# Fitting a minibinder around a tyrosine on ribosomal protein bL25

A tyrosine sits in a loop of the large ribosomal subunit protein bL25 from Deinococcales, offering a broad aromatic ring for a binder to lean against. The site around it includes a pair of arginines in a short helix and some glutamates on the strands.

A script mutated a 77-residue helical minibinder against this target, always working from the best design so far, the incumbent. Every structure and binding verdict here was computed, and none was tested at the bench.

Target sequence: MELKAYNRQGTQDLAQKGLIPAVAYNKDKNISFAVEAKAFDRVFRAQSTHGLVELQLEGGETLPALVKSVQMDKRRRVPVHADFFLVTYGQEIEAPVPVHTTGKAKGVAENGGILDVLVHNLSIIAPGPRRIPAEIVVDVTKLDIGDVITAGDIQLPENIKLAVDPSLAVVTVLPPQKMAATSDEAEGSEQTAASAEE

Starting binder: SYVMMEIEKVMDKIEVLLVELNKKSPERMKKFAKIFEKLVFFYNRYKERLSEKELEKLKKILEEMAREIERVLRELQ

In silico complex, binder last:
């Protein structure tokens, strides 16, 4: 989808003109511009972060981009700032991908453990914008208390590489939370067992 | 549609091929990338308005580009 990019020198008065500030960047370039808030909202609703955007600069140049992030006005639920990643074909793209778990961990279901997602976004390297996965799904069903899934244990789609250390812990199952006795040492209603056990 | 899905698979392949070509000859990669970028913009702008016959032509152009990049990669071996 096409998106017109207007020149800007700051962020002042853009909202009064129906514009929002935006930036687009990669390793080689960084450009600051403004987009019409309504036009951007239409593009983002249609494509999210997965569809290629044609940034039409005022000088006539068109740049391929992806929406990287959006700041929303929490009260009005409208965009107030947008980040774009500039696409350069032939160069690999490092992108953070959301991590989601599937299944019920054995340690949680059977032994009262707590699933702990240590990494919410896993950085990957893709050959192009079309190959960036929307999410990484990690099956946690076999995890028991004290088990860990590392980044290296995660199976990635074809032509996708890790951008992080394979030994990085991503998901684990923790032991059940502390017994009430330690929380009670600050209150006078329980026995002195907390002080004796600590 | 089916033809659009096939076009998009060829585009995915070309992205990978361009990364491989960039490792061996950035100059040749840049030439292909410029043309590819224009074909991608054309497809994205017009894909809902193109006839199936026109989409088939676009697919064949992209397939030929992929084959050309593969030939160049073999030559640089």

In the starting model, binder residues E15, F36 and E37 surrounded that tyrosine, the target's Y89. The binder's first helix ran past the target's P127, R130 and R131, while its second helix reached the strands at target residues E2, E54, T62 and P64.

## Round 1: V16D

When introduced into the binder's first helix, V16D improved predicted binding. The valine had rested against the target's P127 and N159. Aspartate instead made a salt bridge with target R131 and a hydrogen bond to N159, suggesting that a short acidic side chain suited this polar spot.

Nearby, binder D12 and E15 gained polar contacts with R131, and binder L18 reached target Y89. Binder E15 left target G128 and R130, and binder N22 lost its hydrogen bond to target G90. The V16D design became the incumbent.

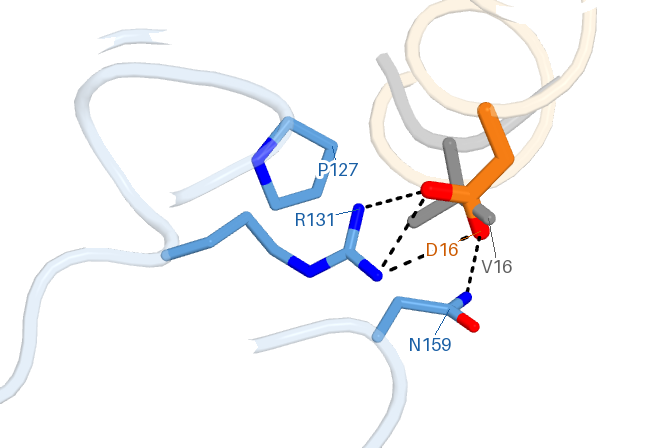
V16D beside target P127, R131 and N159, with the old side chain in gray, the new one in orange and target residues in blue. Only one of the repeated predictions is pictured each time, with dashes for its possible hydrogen bonds; the discussion ignores those that don't recur across predictions.

## Round 2: L18Y

For L18Y, the computed binding verdict was strongly unfavorable. This first-helix leucine had lain against target Y89, and with tyrosine in its place the binder could not be placed reliably. The larger ring may have crowded Y89, though there were no dependable contacts to confirm that. Leucine stayed.

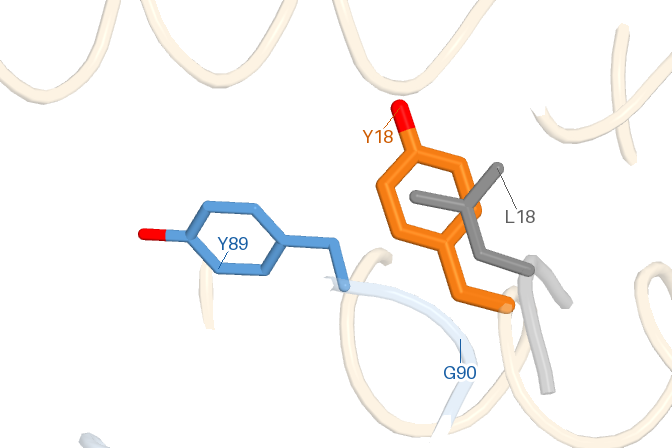
L18Y next to target Y89 and G90.

## Round 3: M11Q and E15L

With M11Q and E15L in the first helix, the complex was predicted to form far less readily. M11 had only grazed target R130, while E15 had touched target Y89 and formed a salt bridge with R131. The double mutant had no trustworthy binding position and was dropped. Removing an acid beside the arginines is a plausible cause, but the effects of the two mutations could not be separated.

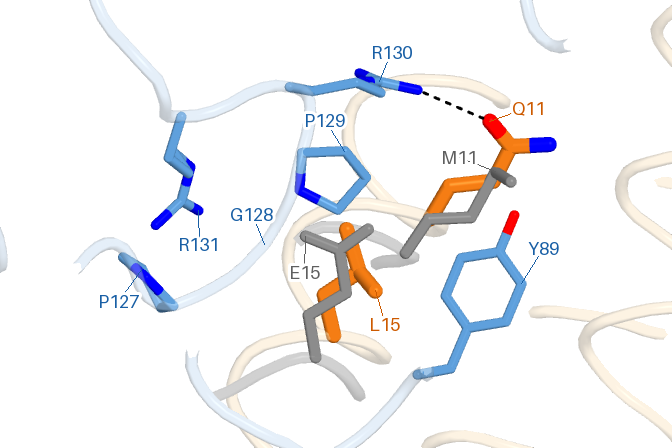
M11Q and E15L with target Y89 and the stretch from P127 to R131.

## Round 4: M11F

Under the M11F variant, the modelled interaction was essentially unaffected. Phenylalanine made fuller contact with target R130 than methionine had, so this first-helix position apparently had room for a ring without much need for one. The incumbent kept M11.

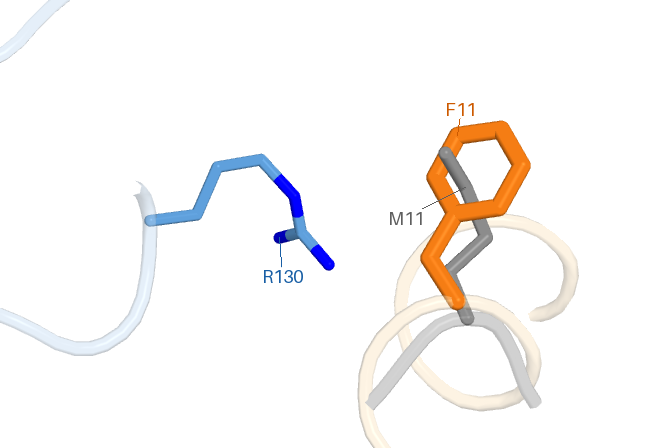
M11F alongside target R130.

## Round 5: E48R and K60E

Introduced together, E48R and K60E had no appreciable effect on predicted binding. Position 48 in the binder's second helix and position 60 in its third made no lasting contact with the target before or after, which probably explains why reversing their charges mattered so little. Binder F41 lost a contact with target L52. Neither mutation was kept.

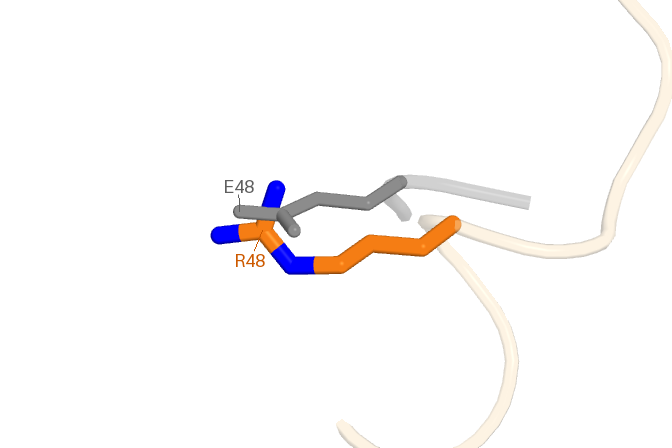
E48R, with no target residue near enough to be drawn.

## Round 6: V19T

The predicted verdict on V19T was strongly unfavorable. From the first helix, valine had nestled against the target's G90, E92 and P127. Threonine held on to P127 alone, adding a hydrogen bond to its backbone. Binder M11 and E15 picked up contacts, but the polar links from binder D12 and E15 to target R131 disappeared, as did the contact between binder L18 and target Y89.

Threonine is about the size of valine, with a hydroxyl replacing a methyl group. Satisfying that hydroxyl may have drawn the helix away from a better fit. Valine was retained.

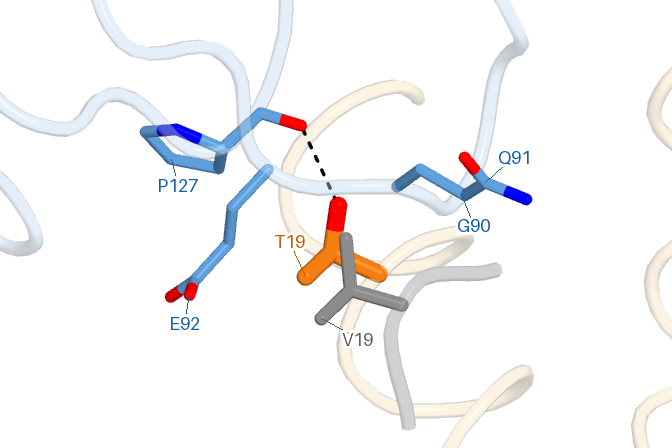
V19T among target G90, Q91, E92 and P127.

## Round 7: F36Y

Once the binder carried F36Y, its complex was expected to form more readily. Both the old and the new ring leaned from the second helix onto target Y89, and the added hydroxyl showed no hydrogen bond to the target, so the local contacts did not explain the gain. It may have been indirect, since binder D12 acquired a salt bridge with target R131. F36Y joined V16D in the incumbent.

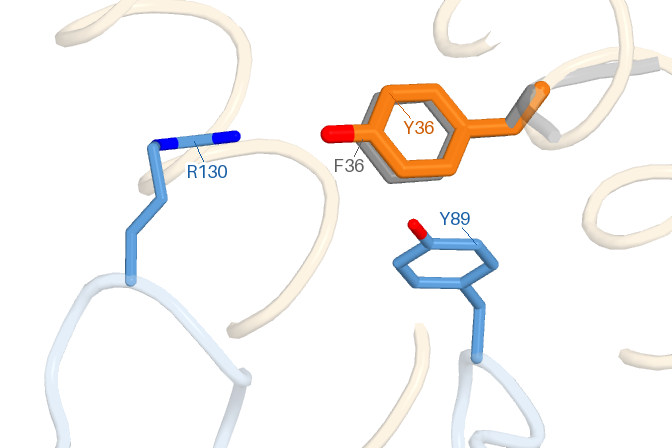
F36Y with target Y89 and R130.

## Round 8: E37H

Under E37H, interaction with the target was disfavored in the prediction. Histidine touched target P64 and Y89 from the second helix, just as glutamate had. Binder F41, a turn away, lost its contact with P64, although binder E15 and D16 gained some packing. The stiffer ring may have disturbed its neighbor's fit. E37 stayed.

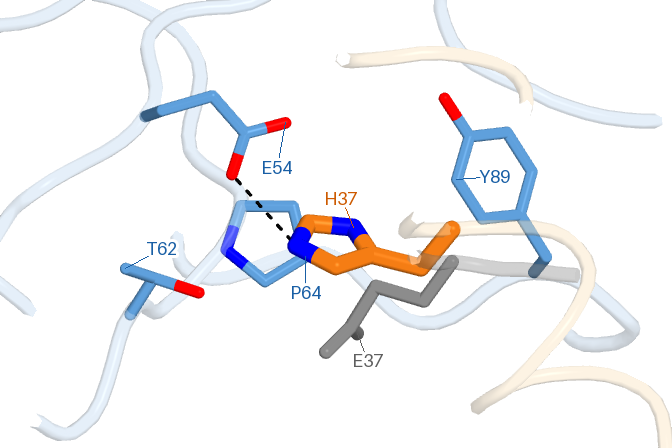
E37H near target E54, T62, P64 and Y89.

## Round 9: D12T and M29R

When introduced as a pair, D12T and M29R improved predicted binding. In the first helix, T12 still touched target R131 but gave up the aspartate's salt bridges to R130 and R131, along with a backbone hydrogen bond. In the second helix, R29 preserved the methionine's contact with target G90 and added a hydrogen bond to the backbone of Y89, a job that suits arginine's long reach.

Binder E15 also gained a contact with target P129 and a hydrogen bond to the R130 backbone, while binder E8 settled against R130. The new backbone bonds may have outweighed the lost salt bridges, but neither mutation could be credited alone. Both entered the incumbent.

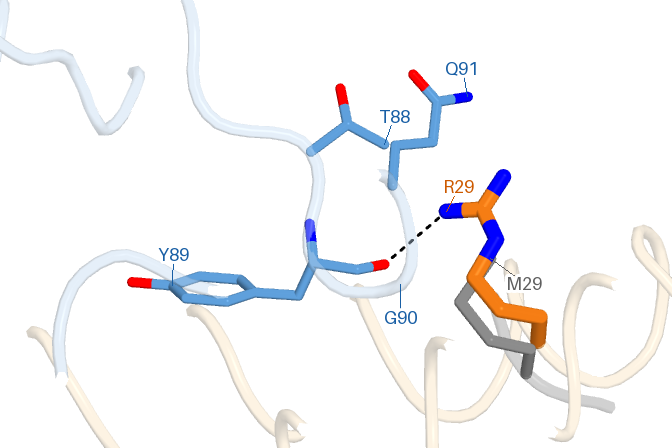
M29R beside the target loop from T88 to Q91.

## Round 10: E15D

For E15D, the modelled binding verdict was unfavorable. Glutamate had spanned target Y89, P129 and R130 and hydrogen-bonded to the R130 backbone, whereas aspartate touched only target G128. The charge was the same and the side chain one carbon shorter, which points to reach as the missing property. E15 remained.

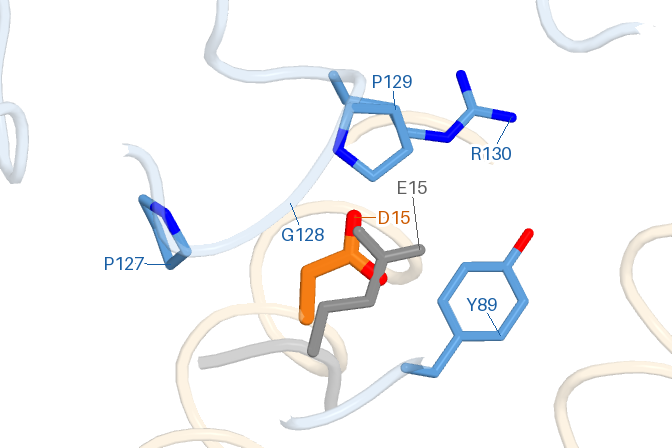
E15D with target Y89 and residues P127 to R130.

## Round 11: D16E

After D16E, the complex was predicted to form less readily. Glutamate kept the salt bridge with target R131 and the hydrogen bond to N159, but its packing moved from R131 to P127. The longer, more flexible side chain perhaps made the same bonds at a greater cost, and the incumbent kept D16. Adjacent acids on the binder thus seemed to need different lengths.

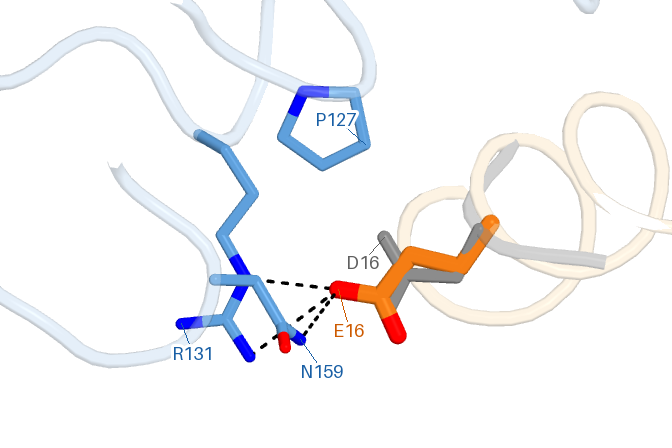
D16E beside target P127, R131 and N159.

## Round 12: Y36F

Under the Y36F reversion, the computed interaction was about the same. Phenylalanine still met target Y89, while binder E15 gained a contact with target G128 and binder D16 lost its packing against target R131.

The hydroxyl's advantage in round 7 may therefore have depended on its surroundings: the binder's D12, which gained a salt bridge then, had since been replaced. With nothing gained by reverting, Y36 stayed.

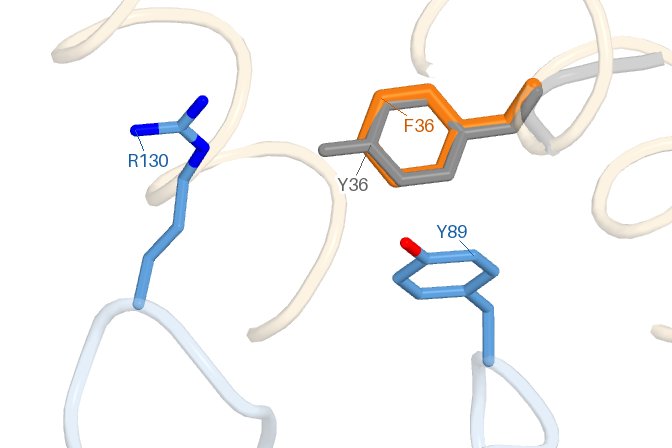
Y36F next to target Y89 and R130.

## Round 13: Y36I and E37L

Introducing Y36I and E37L severely impaired predicted binding. L37 maintained the glutamate's contacts with target P64 and Y89, but I36 no longer engaged the target consistently. Binder F41 traded target L63 for L52, and binder D16 lost its packing against target R131. Losing the aromatic ring beside Y89 looks the likelier cause, although the leucine may have contributed. The pair was discarded.

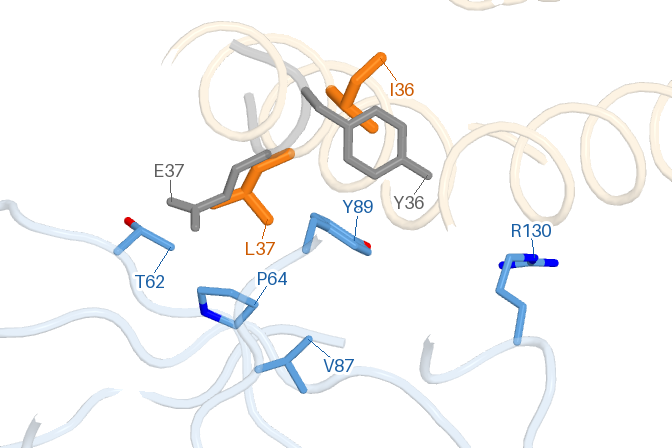
Y36I and E37L with target T62, P64, V87, Y89 and R130.

## Round 14: E15D and F41L

Taking E15D and F41L together, the predicted verdict was unfavorable. D15 again reached only target G128. In the second helix, L41 kept the phenylalanine's contacts with target E54 and T62 but lost L63 and P64, while binder V40 came against target Y89. E15D had already been a setback alone, so any cost of the smaller side chain at 41 was unclear. Neither was carried forward.

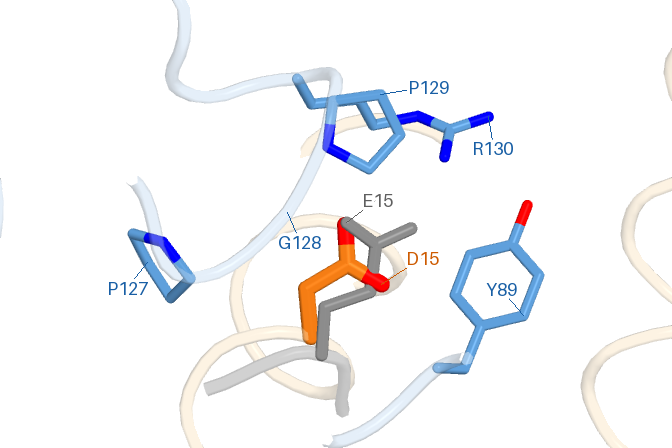
E15D near target Y89, P127, G128, P129 and R130.

## Round 15: D16L

With D16L, the complex was expected to form less readily. Leucine lay against target P127 and N159, much like the original valine, and could make neither the salt bridge to R131 nor the hydrogen bond to N159. Binder E15 also lost its hold on target P129 and the R130 backbone. This supported the reading that position 16 needed a short acid more than hydrophobic bulk, and D16 was retained.

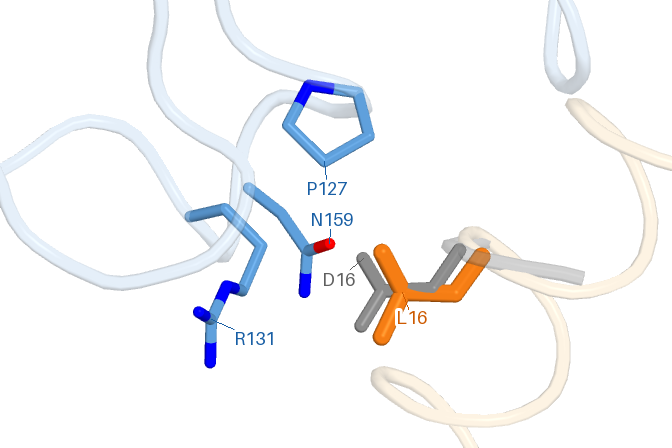
D16L among target P127, R131 and N159.

## Round 16: E15Y

Under the E15Y variant, the modelled interaction was heavily disfavored. No reliable arrangement of the complex emerged, leaving no new contacts to inspect. A bulky, neutral ring presumably could not stand in for the slender glutamate between target Y89, P129 and R130. The incumbent was unchanged.

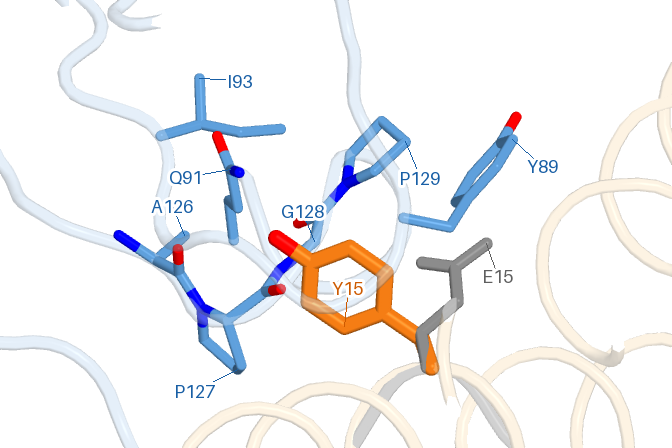
E15Y laid onto the earlier design's pose, near target Y89, Q91, I93 and A126 to P129.

## Round 17: A33G

When introduced into the second helix, A33G made little difference to predicted binding. Alanine had touched target Y89, and glycine only brushed it, suggesting that the methyl group was a minor part of the packing around that ring. A33 stayed.

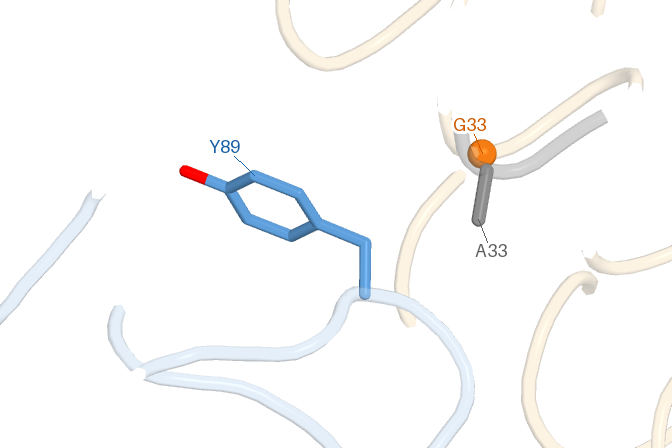
A33G beside target Y89.

## Round 18: E15D and V19T

For E15D combined with V19T, the computed verdict was strongly unfavorable. D15 merely skimmed target Y89 and the stretch from P127 to R130. T19 again hydrogen-bonded to the target's P127 backbone and let go of G90. Binder N22 gained a contact with G90, but binder E8 slipped off target R130, and binder D16 lost its packing against target R131 and its bond to N159. Each mutation had fared poorly alone, and neither rescued the other, so both were rejected.

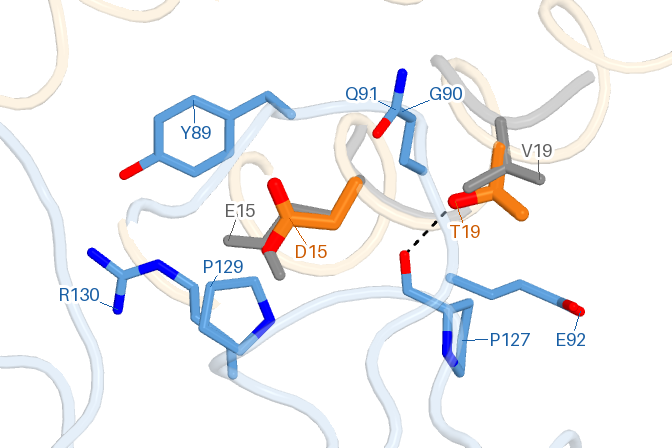
E15D and V19T with target Y89 to E92, P127, P129 and R130.

## The final design

The best design overall was the incumbent from round 9, carrying D12T, V16D, M29R and F36Y. Its predicted binding was far better than that of the starting binder, and its interface was modelled with confidence.

Final binder: SYVMMEIEKVMTKIEDLLVELNKKSPERRKKFAKIYEKLVFFYNRYKERLSEKELEKLKKILEEMAREIERVLRELQ

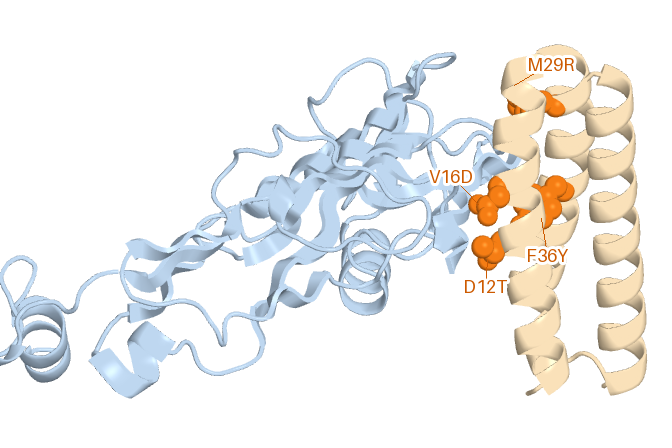
The whole final complex, with the target in pale blue, the binder in pale orange and the side chains that differ from the start as orange spheres.

## What this target wants from a binder

Along the binder's first helix, the predictions favored acids of particular lengths. Glutamate at 15 reached from target Y89 to the R130 backbone, and aspartate at 16 engaged target R131 and N159. Beside them, modest hydrophobic side chains did best, with L18 against target Y89 and V19 against target G90 and P127.

On the second helix, the predictions favored an aromatic ring at 36 against target Y89, with tyrosine and phenylalanine about equal in the final background. Glutamate did better than histidine at 37. Arginine at 29 bonded to the Y89 backbone, though its benefit was seen only together with T12. Binder F41 covered the target's strands and binder R45 paired with target E2 and E54, but neither was mutated alone.

The changes to avoid, by these predictions, were a shorter or aromatic residue at binder position 15, a longer or hydrophobic one at 16, tyrosine at 18, threonine at 19, and aliphatic replacements at 36 and 37 together. M11F, A33G and the charge reversals at 48 and 60 were tolerated but offered no predicted gain.